# Substitutions in a minibinder against DNA polymerase III subunit alpha

The target is DNA polymerase III subunit alpha from unclassified Caudoviricetes, possibly a single domain of it.

Target sequence: MRFYSYDPGKTTGWALFESDNLISAGESESWKDIRMQLDYDEVDFVLIEEFKLYPWKAKNKSWDTFPEIEVIGVIKEYCWYNGINVVKQLPNQKDFFDNKKLERLYGKIPSRHAKDAVRHGLIYLTFGEGKKIGLSKDILRRSIEN

Starting binder sequence: SIDPEIQRALSTVVGPLELLSSSTEEDDRKFLQVAIDKIEEQFKKYAEDVETNPELREIYDRVERVKRRVAAN

In silico complex, binder last:
């Protein structure tokens, strides 16, 4: 199972996963880069935080900027047109994977925005519907021991 | 006058919304309604600029077309 985890914003964090393997992570300030990623990498689904994806469910403060809306709109249109599922990530376990834990699991991650996208992917794999994909025994041991 | 960063953001955000307006998915329609509401807050805030700035007026007209398309679907 391949998926992109996105953290949309003025600078969008992105992370490409193959199951629990982090293939790459980074950031972009351009929706065009995001569009090209989706064309090139052929993922099974895309992951976005619930309140960014469903702003009407957030009492307030769902989106901060118009670039954020732009990026989400691009992702949604691409996925709708190509029959790719956009999957929500529940936001309530963010503290479980702090930055030290992320770097113990996957090594150096290039930016704060990339770390946020990686964190969303791990939360999905641990607590969400991504438990069906799951975390390997090796990843689970490293996430607990330190 | 309108903040140049806001006008630039409005000029670029409308394109993806136009494309997404073809979607028949209920969640996409709700997404578009919330996005349009946020854009309309800026049009209210800069109402004089909408009247006098041709570039901003064009964005306004494009958003109105998206609204009609969402309402028709």
């Amino acid at each position: 199972m391949r998926f992109y985890s996105y953290d949309p914003g003025k600078t969008t964090g992105w992370a490409l996963f193959e199951s629990d393997n982090l293939i790459s992570a980074g950031e972009s300030e351009s929706w065009k880069d995001i569009r090209m990623q989706l064309d090139y990498d052929e993922v099974d689904f895309v992951l976005i935080e619930e309140f960014k994806l469903y702003p009407w469910k957030a009492k307030n403060k769902s989106w901060d900027t118009f670039p954020e809306i732009e990026v989400i709109g691009v992702i949604k249109e691409y996925c709708w047109y190509n029959g790719i599922n956009v999957v929500k990530q529940l936001p309530n376990q963010k503290d479980f994977f702090d930055n030290k834990k992320l770097e113990r699991l996957y090594g150096k991650i290039p930016s704060r925005h990339a770390k946020d996208a990686v964190r969303h992917g791990l939360i999905y794999l641990t607590f969400g519907e991504g438990k069906k994909i799951g975390l390997s025994k090796d990843i689970l041991r490293r996430s607990i021991e330190n | 006058s309108i903040d140049p960063e806001i006008q630039r953001a409005l000029s670029t955000v409308v394109g993806p919304l136009e494309l997404l307006s073809s979607s028949t998915e209920e969640d996409d329609r709700k997404f578009l309604q919330v996005a349009i509401d946020k854009i309309e807050e800026q049009f209210k805030k800069y109402a004089e600029d909408v009247e006098t700035n041709p570039e901003l007026r064009e964005i306004y007209d494009r958003v109105e077309r998206v609204k009609r398309r969402v309402a028709a679907n």

All structures and binding effects described here are computed rather than measured.

## Trial 1: V13M and V34W

On the binder, V13 in helix 1 touches target I69 and E70, while V34 in helix 2 meets target P55, W56 and W63. With both substitutions, predicted affinity falls far below that of the starting design, our first baseline. No reliable pose emerges. Tryptophan may crowd the interface, but the effects cannot be separated here.

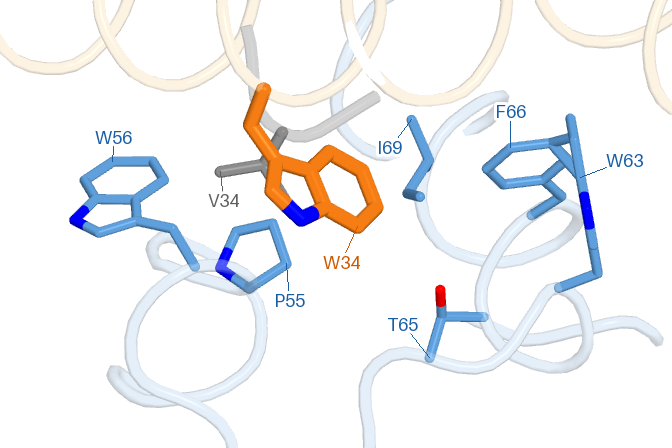
V34W, with the old side chain gray, the new one orange, and target residues including P55, W56 and W63 blue. Each close-up shows one of several predicted models, with close polar atoms joined by dashes; the discussion ignores those that don't recur across predictions.

## Trial 2: F31N

Binder F31, in helix 2, lies against target W63, I72, G73 and K76. As a result of F31N, predicted affinity drops steeply. The binder has no convincing placement, probably because a small amide cannot cover this largely nonpolar patch.

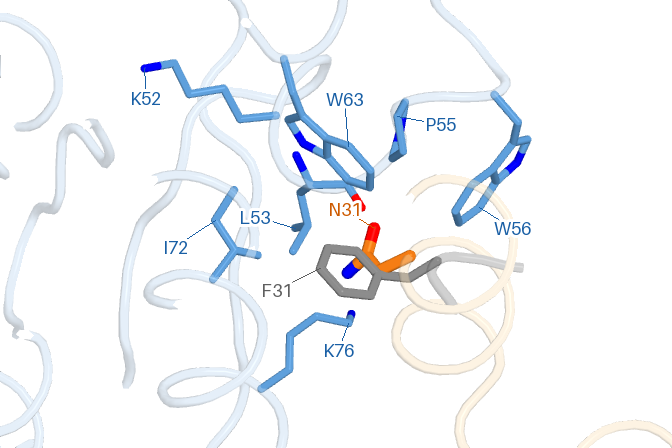
F31N laid onto the baseline pose, near target W63, I72 and K76.

## Trial 3: F31Y

This substitution adds a hydroxyl to the same ring, beside target I72 and G73. If F31Y is built in, the target is expected to find the binder a much looser partner. The pose is uncertain, though the loss suggests that aromatic character alone is not enough.

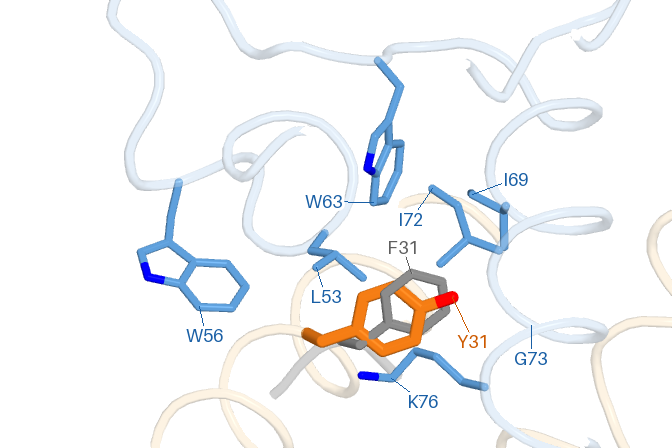
F31Y among target W63, I72, G73 and K76.

## Trial 4: L10P and F31D

Binder L10, in helix 1, touches target F66, and binder F31 covers the patch around target I72. The computed binding call for the pair is a large loss, with no dependable pose. Proline could distort the helix, and burying aspartate is costly, so either might be responsible.

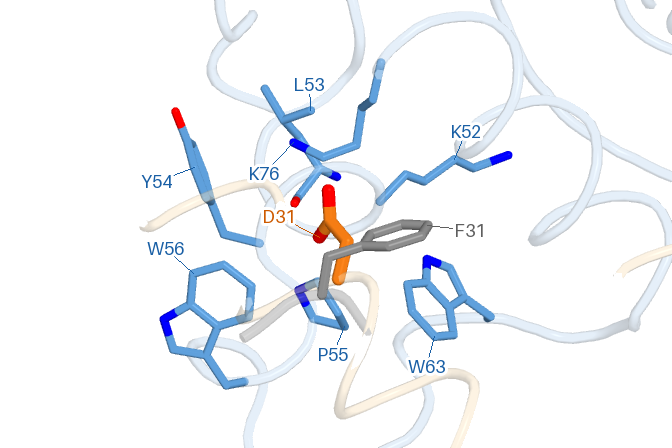
F31D laid onto the baseline pose, near target W56, W63 and K76.

## Trial 5: I39V

Binder I39, in helix 2, rests on target F66. Relative to the baseline, I39V makes the modelled interaction far weaker. Valine is only one carbon smaller and may fail to reach the ring, but there is no trustworthy pose to explain so large an effect.

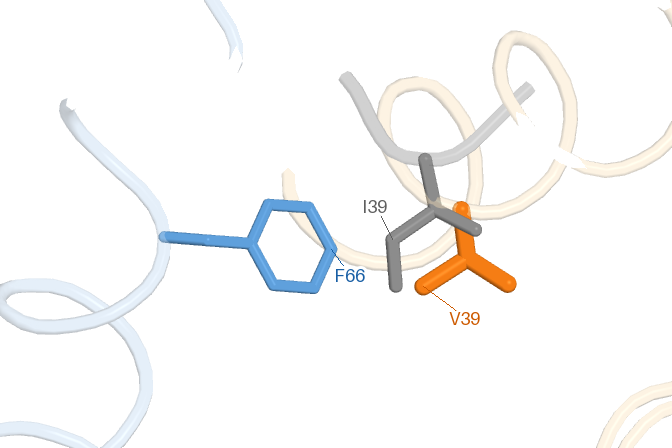
I39V beside target F66.

## Trial 6: D27S

Binder D27, early in helix 2, contacts target Y54 and W56. Grafting D27S onto the baseline improves its predicted grip, and this becomes the new baseline.

The binder shifts, leaving S27 just brushing target E50, K76 and K88. Binder R8 gains a salt bridge to target E70, and binder I6 and A9 reach target W63. Binder L10, V13 and P16 let go of target F66, I69 and V74, respectively. Since serine itself touches so little, the benefit probably comes from a small polar residue permitting a different seating.

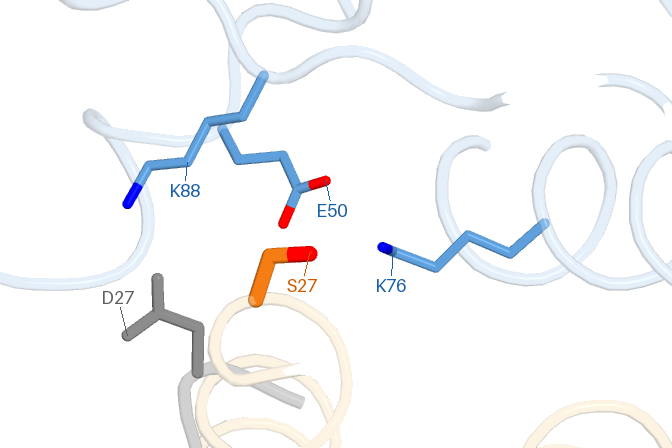
D27S, with the old binder laid onto the new pose, near target E50, K76 and K88.

## Trial 7: V34D and Q42R

In helix 2, binder V34 now meets target L53 and Y54, and binder Q42 lies on target W63. Predicted affinity for this pair is greatly diminished from the baseline. No clear pose survives. Both substitutions bring charge to hydrophobic contacts, a plausible cost in either place.

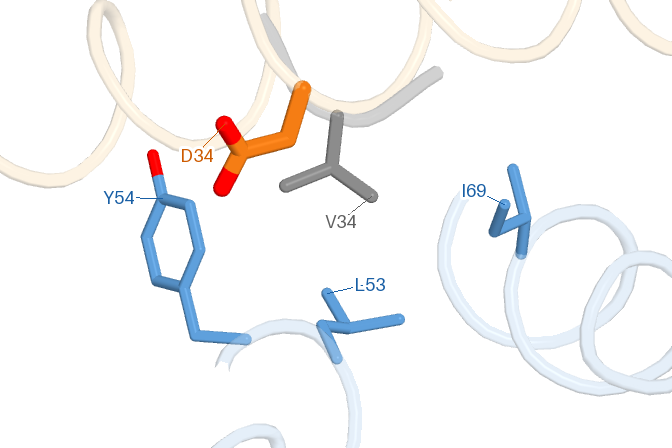
V34D laid onto the baseline pose, near target L53, Y54 and I69.

## Trial 8: A47P

Binder A47, in helix 3, has no persistent contact with the target. Following A47P, predicted affinity roughly holds, and the baseline stays. Proline also sits clear of the target. Helix 1 trades contacts around target W63, F66 and E70, with gains and losses that apparently balance.

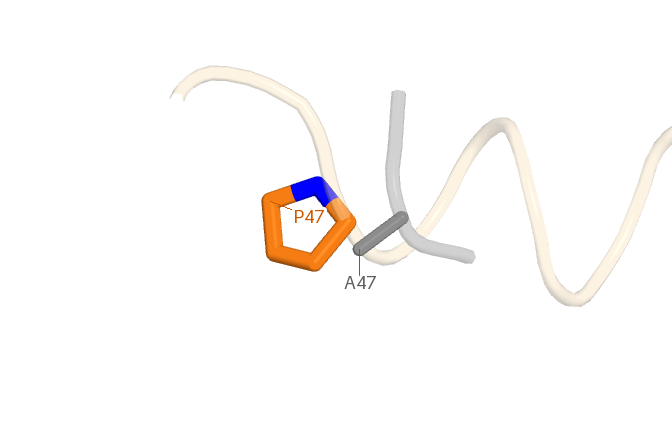
A47P, with no target residue close enough to draw.

## Trial 9: Q7L

Binder Q7, in helix 1, likewise has no lasting target contact. With Q7L engineered in, the binder is predicted to be a looser partner. Leucine gains no steady contact, and binder K38 loses its hydrogen bond to the backbone of target S62. Nothing local explains that distant change.

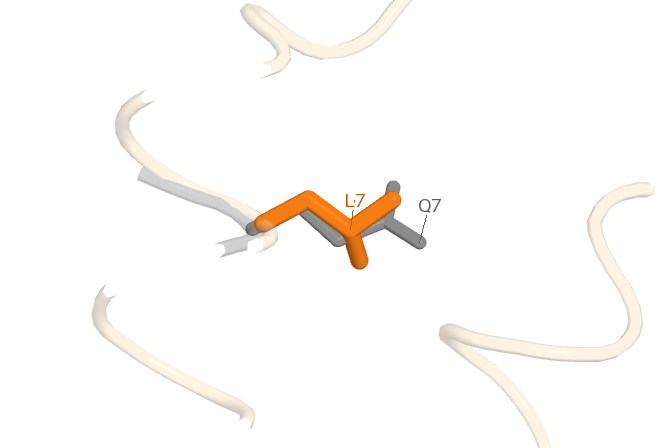
Q7L, with the old binder laid onto the new pose and no target residue close enough to draw.

## Trial 10: S27I

Binder S27 grazes target E50, K76 and K88. The computed call for S27I is a heavy loss of binding. Isoleucine does lean against target K88, and binder F31 picks up target L53, so added contact is no guarantee of improvement. A branched hydrocarbon probably suits these charged surroundings poorly.

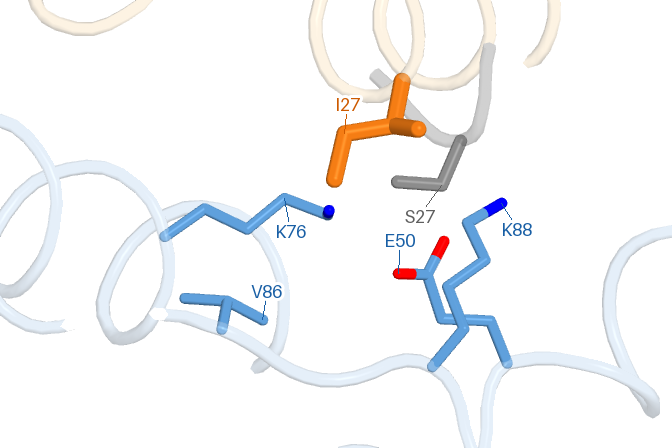
S27I near target E50, K76, V86 and K88.

## Trial 11: L19A and Q42M

Binder L19, in helix 1, touches target E77, W80 and Y81, while binder Q42 meets target W63. Together the substitutions make the modelled interaction neither appreciably stronger nor weaker, and they are not kept.

A19 still touches target E77 and Y81 and makes a backbone hydrogen bond to W80, while M42 keeps target W63. Binder L20 and S23 settle onto target W80, perhaps compensating for the missing leucine.

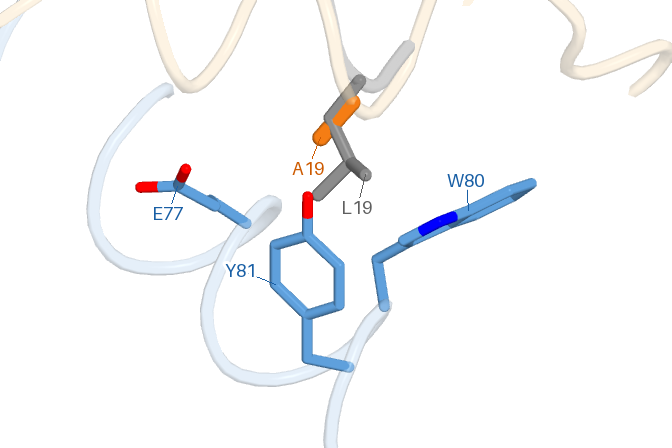
L19A beside target E77, W80 and Y81.

## Trial 12: G15R and A35Q

Binder G15 in helix 1 only skims target E77, as binder A35 in helix 2 does target I69. Grafting in the pair greatly loosens the baseline's predicted grip. The complex has no settled arrangement. One or both positions may lack room for a long side chain.

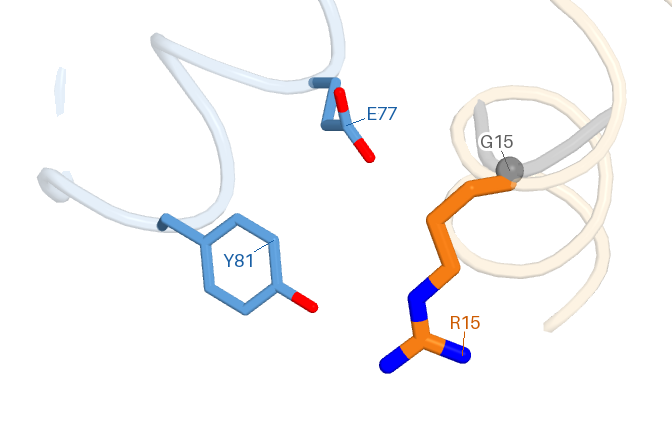
G15R laid onto the baseline pose, near target E77 and Y81.

## Trial 13: V13M and K30L

Binder V13 now touches target F66, and binder K30, in helix 2, lies against target Y54. Predicted affinity is improved over the baseline, and both substitutions are carried forward.

M13 stretches across target F66, I69, E70 and G73, and L30 meets target L53. Binder T12 loses its hydrogen bond to target E70, and binder F31 leaves target K76. Better hydrophobic packing likely outweighs these losses, though neither substitution can be credited alone. V13M also appeared in trial 1, so that loss may reflect V34W or the earlier pose.

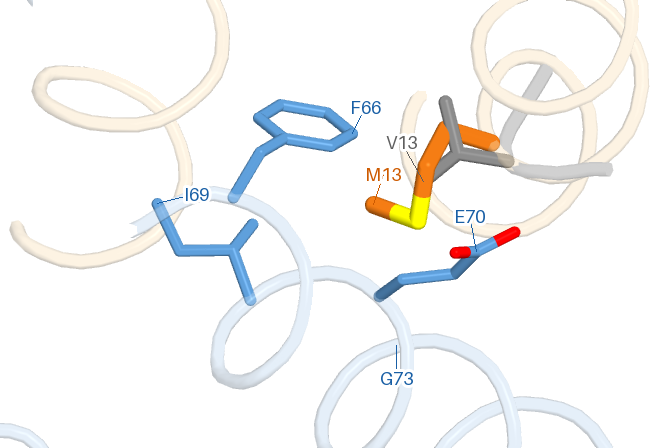
V13M against target F66, I69, E70 and G73.

## Trial 14: L30H and I39P

Binder L30 and I39 contact target L53 and F66, respectively. The predicted binding call is a large loss, and no credible pose remains. Proline probably disrupts helix 2, although the more polar histidine may contribute.

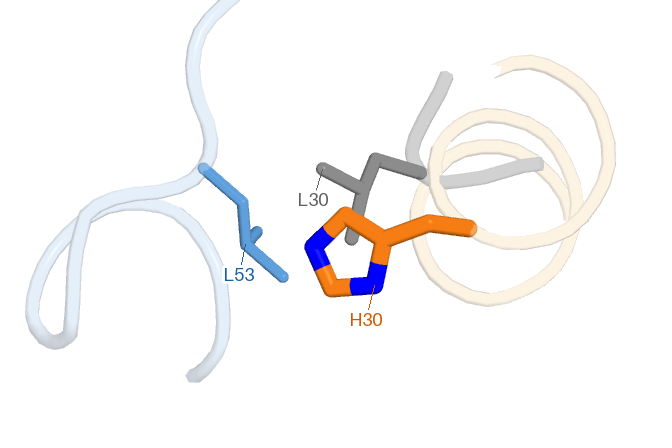
L30H laid onto the baseline pose, beside target L53.

## Trial 15: F31Y

In the current baseline, binder F31 sits among target F51, I69, I72 and G73. By comparison, F31Y makes the modelled interaction weaker.

Tyrosine hydrogen-bonds to the backbone of target I69 and G73 and reaches L53 and K76, but leaves F51. Binder M13, D37 and K38 lose contacts with target G73, K61 and N60, respectively. The new bonds seemingly do not repay burying the hydroxyl and disturbing the interface.

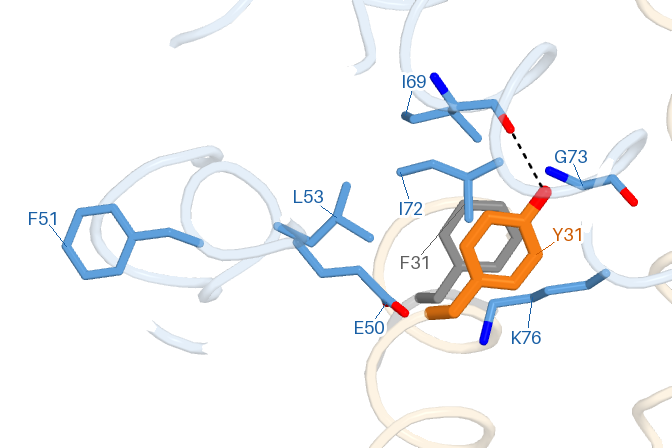
F31Y among target F51, L53, I69, I72, G73 and K76.

## Trial 16: L19I and F31I

Binder L19 rests on target E77 and W80, and binder F31 occupies the same hydrophobic site. As a result of the two substitutions, predicted affinity decreases sharply. No reliable pose is found. Earlier trials point toward the lost ring at 31, but L19I is not excluded.

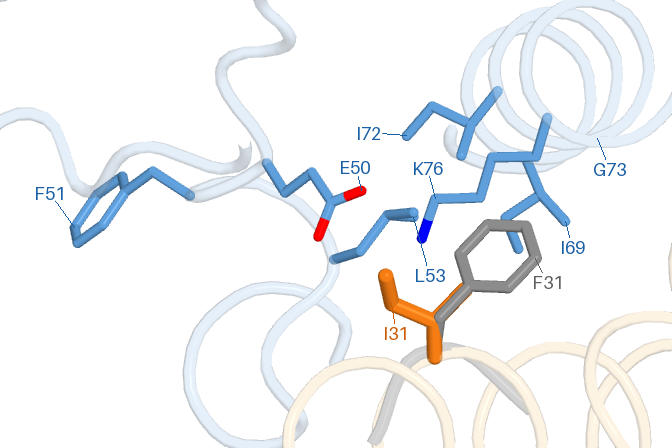
F31I near target F51, I69, I72 and G73.

## The final design

The best design is the baseline from trial 13, carrying V13M, D27S and K30L. It has a confidently modelled interface and is predicted to bind far better than the starting binder.

Final sequence: SIDPEIQRALSTMVGPLELLSSSTEESDRLFLQVAIDKIEEQFKKYAEDVETNPELREIYDRVERVKRRVAAN

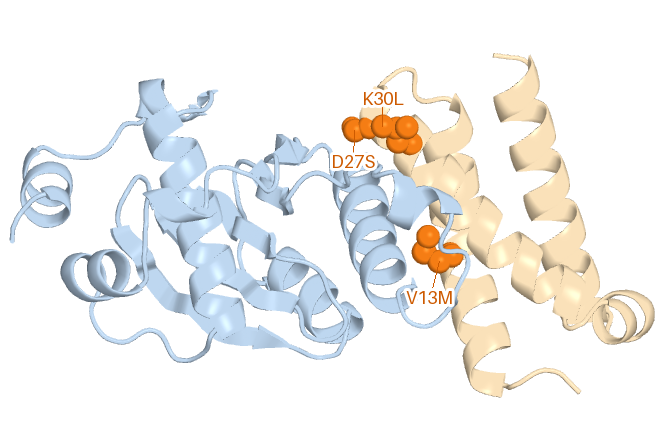
The final complex, with the target pale blue, the binder pale orange and side chains that differ from the start as orange spheres.

## What this target wants

The predictions favor two binder helices laying hydrophobic side chains along the target surface from F66 to W80. Phenylalanine is preferred at binder position 31, against target F51, I69, I72 and G73, and isoleucine at 39, against target F66. Methionine at 13 and leucine at 30 are favored as a pair, while position 27 does best with small, polar serine. Around this core, binder R8 pairs with target E70, binder D28 with target K76 and K88, and binder K38 with the backbone of target N60 and S62, though none was tested by substitution.

The predictions argue against replacing binder F31, shortening I39, introducing Q7L or placing a bulky hydrophobe at 27. Paired trials also caution, less specifically, against proline in the interface helices, charge at 34 or 42, and bulk at 15, 34 or 35.